Biochemist: The target is a YrdC-like domain-containing protein from unclassified Elusimicrobiota.

Target sequence: MVVETDRGRYNVCVIEYVIAQNPDDRIINRACKVLEKGGLVCLPTDSNWVVVADPASKAGVKSLYKLKKADPQKHFSVLCDTIAKAMEIAHIETTAFRLLKKKIPGHFTFIFRAKKSIIKYLEASKRDHEIGIRFPPCILVQRLIEAYGNVLLSTNITHEVLSIEDESVEIYGYLIGDTLSNTIGHVLDTGETEFAGPSTIVNLTDEANPVVVRRGAGDWD

Starting minibinder: MVSEEILDALYFDLQKMKAILGKLRKLQRNGIDEEEYKEAIEELKEATKEFSELVEKYDEENQ

Modelled complex:
Amino acid sequence: MVVETDRGRYNVCVIEYVIAQNPDDRIINRACKVLEKGGLVCLPTDSNWVVVADPASKAGVKSLYKLKKADPQKHFSVLCDTIAKAMEIAHIETTAFRLLKKKIPGHFTFIFRAKKSIIKYLEASKRDHEIGIRFPPCILVQRLIEAYGNVLLSTNITHEVLSIEDESVEIYGYLIGDTLSNTIGHVLDTGETEFAGPSTIVNLTDEANPVVVRRGAGDWD
Amino acid sequence: MVSEEILDALYFDLQKMKAILGKLRKLQRNGIDEEEYKEAIEELKEATKEFSELVEKYDEENQ
């Protein structure tokens, strides 16, 4: 599908179809340019459709927080592809490192103490400087992060975000792009997706005493 | 330390060094803060020393 790009004052959300297991590099590069300019990109993960922004972009972070209305601190995590990138933004020591080697990529959100390098960009880390990090088993996400060269701040698409009261309505890429056309610059659409469900959330701020906050799709045991 | 544990420690130190290099690259791209630069260099030197020591321990365990 060829999508005409916006040439002016009115930004139009571009919806591009990608093969999840082998995304076209040209499409990935276009998404990176959107992120570079402080725009938002939408794509499916293992758990849900997400909207992502460059955490180092004030404009991108602000736009992302506006999607979640009343509480900018809620329901944000960082998508990551490597432990090294995670260590740039979070305190990860040997015990957590060993756990991550066994569990990532996987259907988990791990909560760590955030480093100063990320706190100053994310007003939402006011509560004791914690950050949720995900390593999705999703080639599209991994390719985007690798090509962009930084972790991505992420939040889920929900019916509330789309201003849809009927929660039985199926959410898909075209619906997102139409509904949020003035907010999202690029939708990477893989077609029909079977989501694994919500991630398992584990608090690793004290690595000696992991706390399972929520049991989801990740097998912690 | 058993050999597998030493290899795990080597791998952890490798990730730590990669993270420091990532910080240095971003400092270069976004403008260098001299204090952050000096801190990153000191961290990298220390990680390199730890890595070398672990390599020697690994070799000794396999004698």
């Amino acid at each position: 599908m060829v999508v005409e790009t916006d040439r002016g004052r009115y930004n139009v959300c571009v919806i591009e179809y990608v093969i999840a297991q082998n995304p076209d590099d040209r499409i990935i590069n276009r998404a990176c340019k959107v992120l570079e300019k402080g725009g938002l990109v939408c794509l499916p993960t293992d758990s849900n459709w997400v909207v992502v922004a460059d955490p180092a972009s004030k404009a991108g972070v602000k736009s992302l927080y506006k999607l979640k209305k009343a509480d900018p601190q809620k329901h944000f995590s960082v998508l990551c592809d490597t432990i090294a990138k995670a260590m740039e933004i979070a305190h990860i020591e040997t015990t957590a490192f060993r756990l991550l080697k066994k569990k990532i990529p996987g259907h988990f959100t791990f909560i760590f103490r955030a480093k100063k390098s990320i706190i100053k960009y994310l007003e939402a880390s006011k509560r004791d400087h914690e950050i949720g990090i995900r390593f999705p088993p999703c080639i599209l996400v991994q390719r985007l992060i690798e090509a962009y060269g930084n972790v991505l701040l992420s939040t889920n698409i929900t019916h509330e975000v789309l201003s849809i009261e009927d929660e039985s309505v199926e959410i898909y890429g075209y619906l997102i792009g139409d509904t949020l056309s003035n907010t999202i610059g690029h939708v990477l659409d893989t077609g029909e997706t079977e989501f694994a469900g919500p991630s398992t959330i584990v608090n690793l701020t004290d690595e000696a005493n992991p706390v399972v906050v929520r049991r989801g799709a990740g097998d912690w045991d | 330390m058993v050999s597998e544990e030493i290899l795990d420690a080597l791998y952890f130190d490798l990730q730590k060094m990669k993270a420091i290099l990532g910080k240095l690259r971003k400092l270069q791209r976004n403008g260098i803060d001299e204090e952050e630069y000096k801190e990153a260099i000191e961290e990298l030197k220390e990680a390199t020393k730890e890595f070398s020591e672990l390599v020697e321990k690994y070799d000794e365990e396999n004698q």

Structural biologist: The structures are models, so every effect on binding is a prediction rather than a measurement.

Biochemist: True or false: F12Y would boost the binder's predicted affinity for the target.

Structural biologist: False; predicted affinity stays about level. Phe12, on the binder's first helix, rests against the target's Met87, Ile92, Glu93, Thr94 and Phe97. Tyrosine keeps most of that packing and hydrogen-bonds to Glu93 and the backbone of Ile92. The new bonds may only repay the cost of taking its hydroxyl out of water. The working design keeps Phe12.

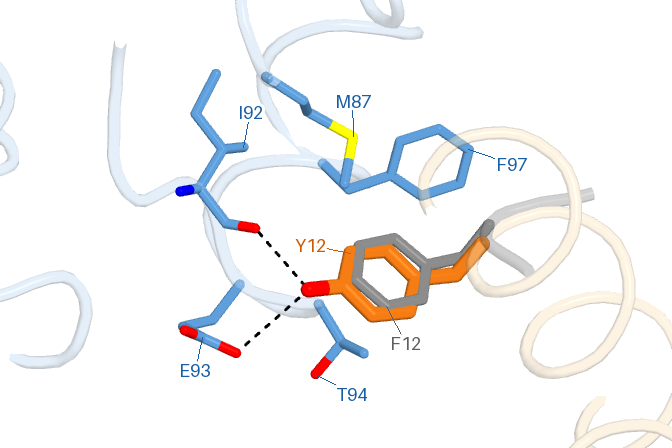
F12Y beside target Met87, Ile92, Glu93, Thr94 and Phe97, with the old side chain gray, the new one orange and target residues blue. Dashes in these pictures mark polar contacts in a single prediction; some don't hold up in repeat predictions, and the text doesn't count them.

Biochemist: Suppose I order D8M/K16R. Is it predicted to bind better or worse than the working design?

Structural biologist: Worse; predicted binding drops sharply. On the first helix, Asp8 forms a salt bridge with target Lys101, and Lys16 lies against target Met87. The variant has no reliable placement on the target. Methionine cannot supply that salt bridge, but either mutation could be responsible.

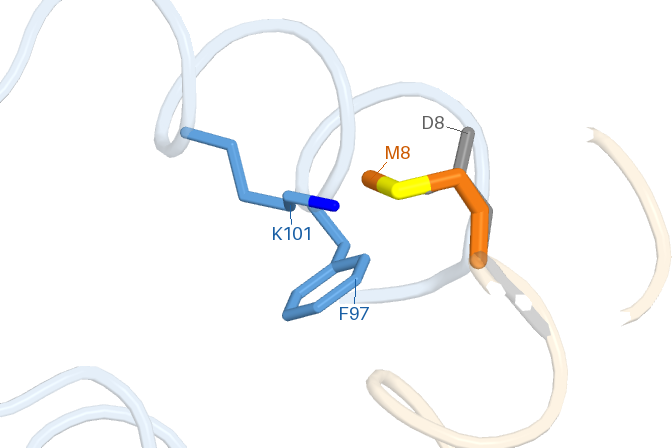
D8M laid onto the earlier design's pose, near target Phe97 and Lys101.

Biochemist: Relative to the working design, would Q15K be expected to raise or lower binding?

Structural biologist: It is predicted to lower it greatly. The binder's Gln15 leans on target Phe97, and with lysine there, no convincing complex emerges. A positive charge may be unwelcome beside that ring and the target's nearby Lys101.

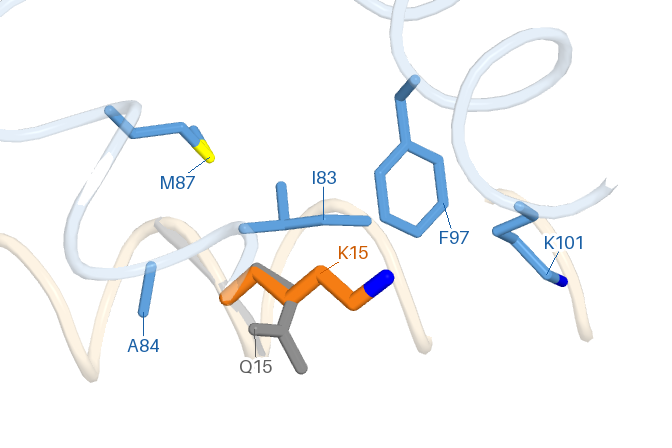
Q15K laid onto the earlier design's pose, with target Ile83, Ala84, Met87, Phe97 and Lys101.

Biochemist: After A19V/K26F, how well is it predicted to bind?

Structural biologist: Probably far less well than before. Further along the same helix, Ala19 sits against target Met87, while Lys26 makes a salt bridge to target Glu88 and a hydrogen bond to Asn150. The variant's position is uncertain. Branched valine could crowd the interface, and phenylalanine can make neither polar bond, but I can't separate those effects.

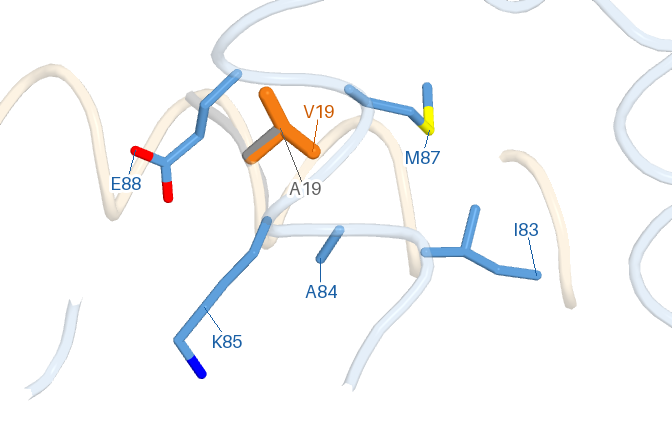
A19V laid onto the earlier design's pose, with target Ile83, Ala84, Lys85, Met87 and Glu88.

Biochemist: Would A19D make the binder better?

Structural biologist: Probably not; it looks far worse, with no dependable binding arrangement. Alanine's methyl group suits the nonpolar side chain of target Met87. Aspartate is larger and brings a negative charge near target Glu88, so both size and charge may count against it.

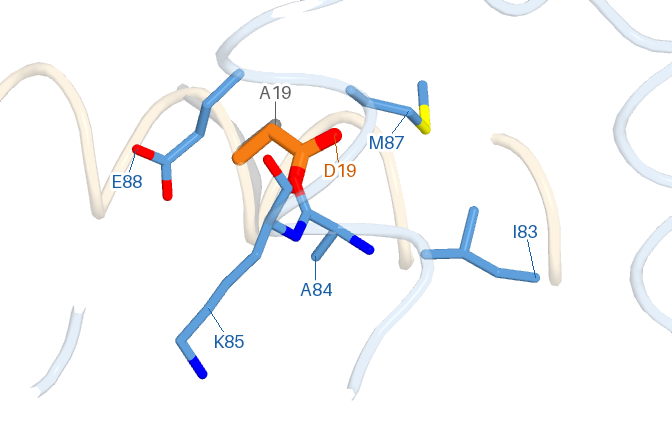
A19D laid onto the earlier design's pose, with target Ile83, Ala84, Lys85, Met87 and Glu88.

Biochemist: True or false: A19S/G22A would raise the computed affinity.

Structural biologist: False; predicted affinity falls steeply. The binder's Gly22, a helical turn beyond Ala19, only grazes target Glu88. Each mutation adds very little bulk, yet the model can no longer place the binder confidently. Space may be tight, or serine's hydroxyl may suit target Met87 poorly; the pair doesn't tell us which.

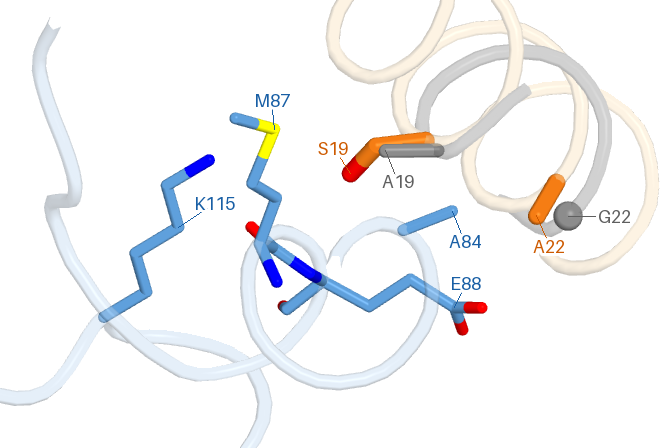
A19S/G22A with target Ala84, Met87, Glu88 and Lys115.

Biochemist: If I order A19Y, is it expected to bind better or worse?

Structural biologist: Much worse, by prediction. Alanine's compact contact with target Met87 gives way to an unresolved binding mode. An aromatic ring can pack well on methionine, but probably lacks the room here.

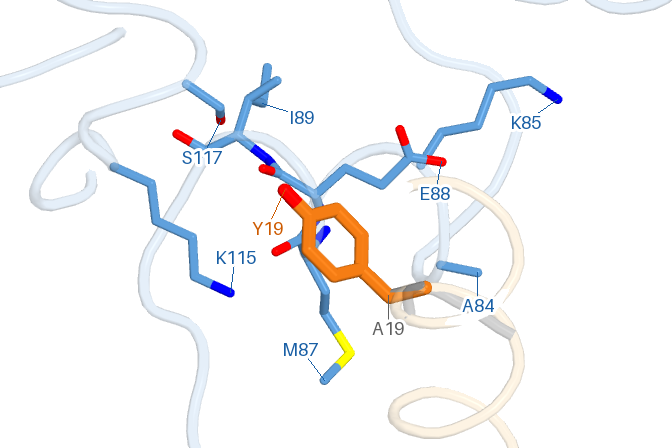
A19Y laid onto the earlier design's pose, with target Ala84, Lys85, Met87, Glu88, Ile89, Lys115 and Ser117.

Biochemist: Would A19L/K26F be expected to raise or lower binding?

Structural biologist: Lower it, most likely by a lot. Again there is no trustworthy fit. Leucine is nonpolar like alanine but asks for more space at target Met87. Losing the bonds from the binder's Lys26 to target Glu88 and Asn150 could also explain the result.

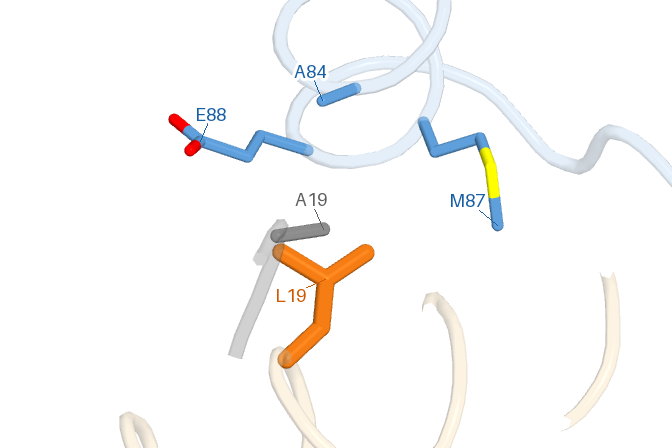
A19L/K26F, showing Leu19 with target Ala84, Met87 and Glu88.

Biochemist: How well is it expected to bind after Y11H/Q15R?

Structural biologist: Probably much less well. The binder's Tyr11 and Gln15 both touch target Phe97, and the variant's contacts can't be assigned with confidence. Arginine repeats the positive charge of Q15K, which makes it a suspect, though histidine may contribute.

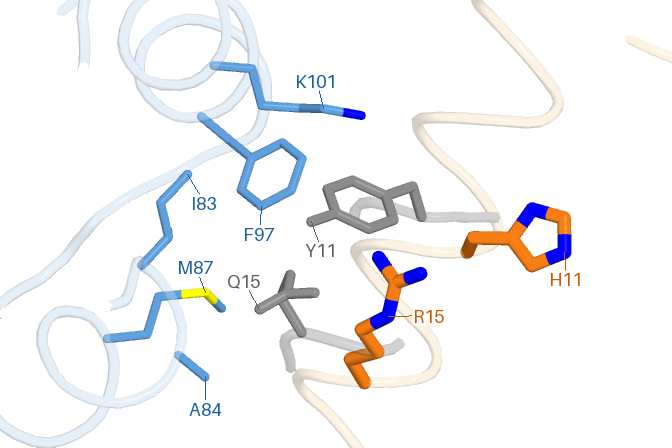
Y11H/Q15R with target Ile83, Ala84, Met87, Phe97 and Lys101.

Biochemist: Would F12Q improve it?

Structural biologist: Probably not; it looks far worse, and the model settles on no credible complex. Flexible, polar glutamine replaces the ring that spans the target's Met87, Ile92, Glu93, Thr94 and Phe97. Since tyrosine is tolerated, I infer that this patch favors a broad aromatic surface.

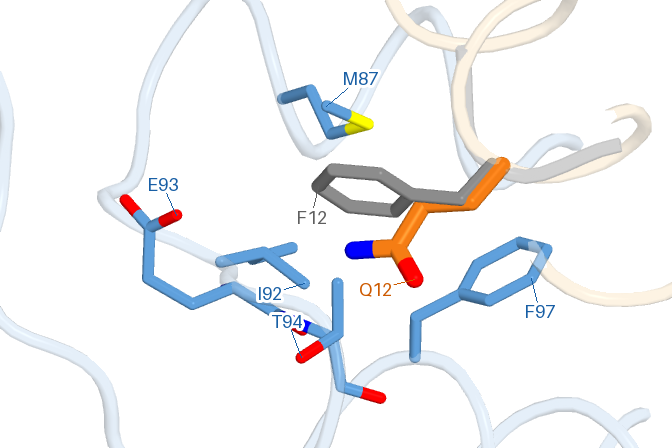
F12Q laid onto the earlier design's pose, with target Met87, Ile92, Glu93, Thr94 and Phe97.

Biochemist: True or false: A19Q would strengthen the modelled binding.

Structural biologist: False; predicted binding weakens greatly. The alanine contact with target Met87 is gone, with no firm placement to replace it. Charged, aromatic and neutral polar replacements each fare badly on their own here. All are bigger than alanine, so limited space is the simplest inference.

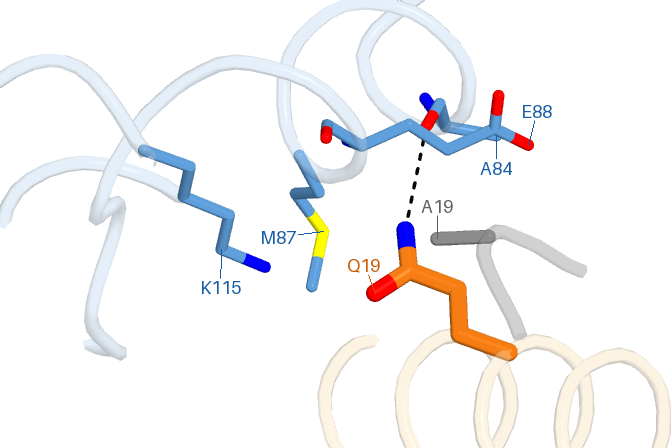
A19Q with target Ala84, Met87, Glu88 and Lys115.

Biochemist: Say I order Y11E. Is it better or worse than the working design?

Structural biologist: Better; predicted binding improves. Tyr11 packs against target Phe97. Glutamate keeps contact with that ring and adds a salt bridge to target Lys101, which already pairs with the binder's Asp8. That extra charge pairing plausibly explains the gain. This step puts Glu11 into the working design.

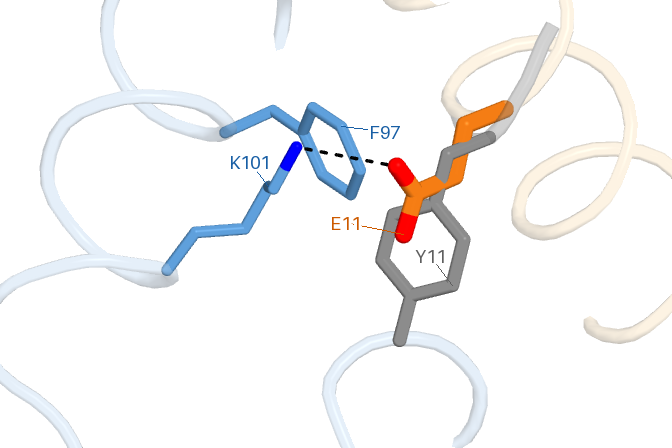
Y11E with target Phe97 and Lys101.

Biochemist: Relative to that design, would K23V/E36F be predicted to raise or lower binding?

Structural biologist: Raise it, most likely. Lys23, on the first helix, only brushes target Glu88, whereas valine packs against it. On the second helix, Glu36 gives up a salt bridge to target Lys120, and phenylalanine lies against target Lys116, Ser117 and Lys120. Lysine and glutamate have hydrocarbon stems that nonpolar groups can cover, which may be the benefit, though neither mutation can be credited alone.

Elsewhere, the binder's Lys26 trades its hydrogen bond to target Asn150 for packing. Its Gln15 loses a hydrogen bond to the backbone of target Ala84, and its Ala19 loses contact with Glu88. Both mutations join the working design.

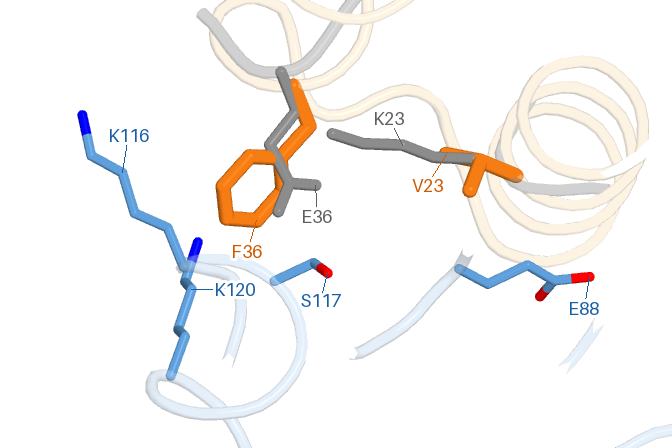
K23V/E36F with target Glu88, Lys116, Ser117 and Lys120.

Biochemist: After K18I, how well is it predicted to bind?

Structural biologist: Probably better than before. Lysine and isoleucine at this first-helix position both touch target Ala84, so the contacts alone don't explain the gain. An uncharged, nonpolar side chain may simply be a better partner for that methyl group. Ile18 is carried forward.

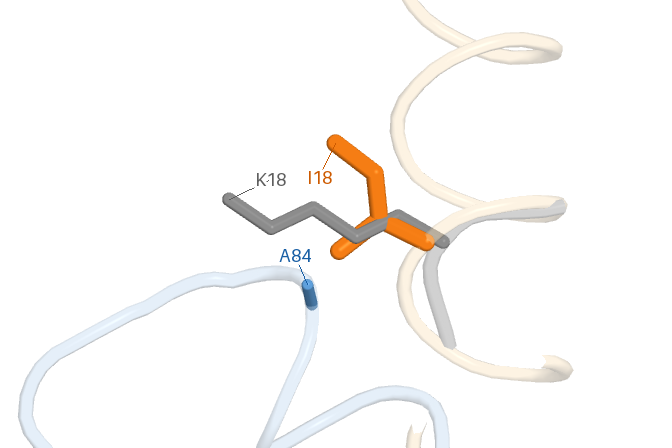
K18I with target Ala84.

Biochemist: Would G22V make the binder better?

Structural biologist: Probably not; it looks far worse. Valine packs against target Glu88, which glycine only skims. The binder's Ala19 also gains contact with Glu88, and its Glu43 forms a salt bridge with target Lys115. But its Ile18 and Ala19 both leave target Ala84, and its Lys26 stops packing against Asn150. The added bulk seems to shift the helix out of its seat, which would also fit the A19S/G22A result. Gly22 stays.

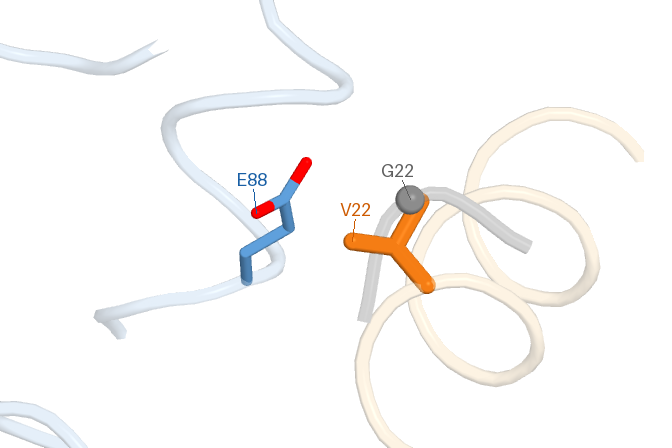
G22V with target Glu88.

Biochemist: Which design comes out best overall?

Structural biologist: The one carrying Y11E/K18I/K23V/E36F, which is predicted to bind far better than the starting binder and has a confidently modelled interface.

Final sequence: MVSEEILDALEFDLQKMIAILGVLRKLQRNGIDEEFYKEAIEELKEATKEFSELVEKYDEENQ

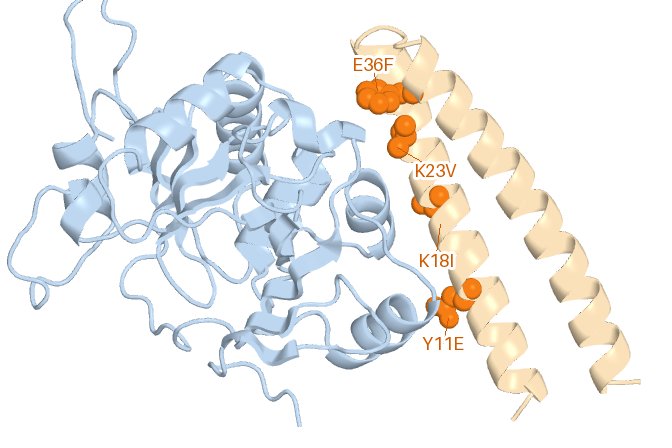
The whole final complex, with the target pale blue, the binder pale orange and side chains that differ from the start as orange spheres.

Biochemist: So what does this target want from a binder?

Structural biologist: The predictions favor a close-fitting first helix with an aromatic ring at binder position 12, phenylalanine or tyrosine, covering the target patch from Met87 to Phe97. They favor acidic residues at binder positions 8 and 11 facing target Lys101, and neutral glutamine at 15 against target Met87 and Phe97. Alanine at 19 and glycine at 22 appear to let the helix sit close, with nonpolar Ile18 covering target Ala84.

The binder's Val23 on target Glu88 and its Phe36 on target Lys116 and Ser117 are favored as a pair. Its Lys26 looks worth keeping for the salt bridge to target Glu88 and its contacts with Asn150 and the Gly149 backbone, although it is never changed alone.

The models argue against losing the ring at 12, putting a positive charge at 15, or adding bulk at 19 or 22, even when the larger residue makes new contacts.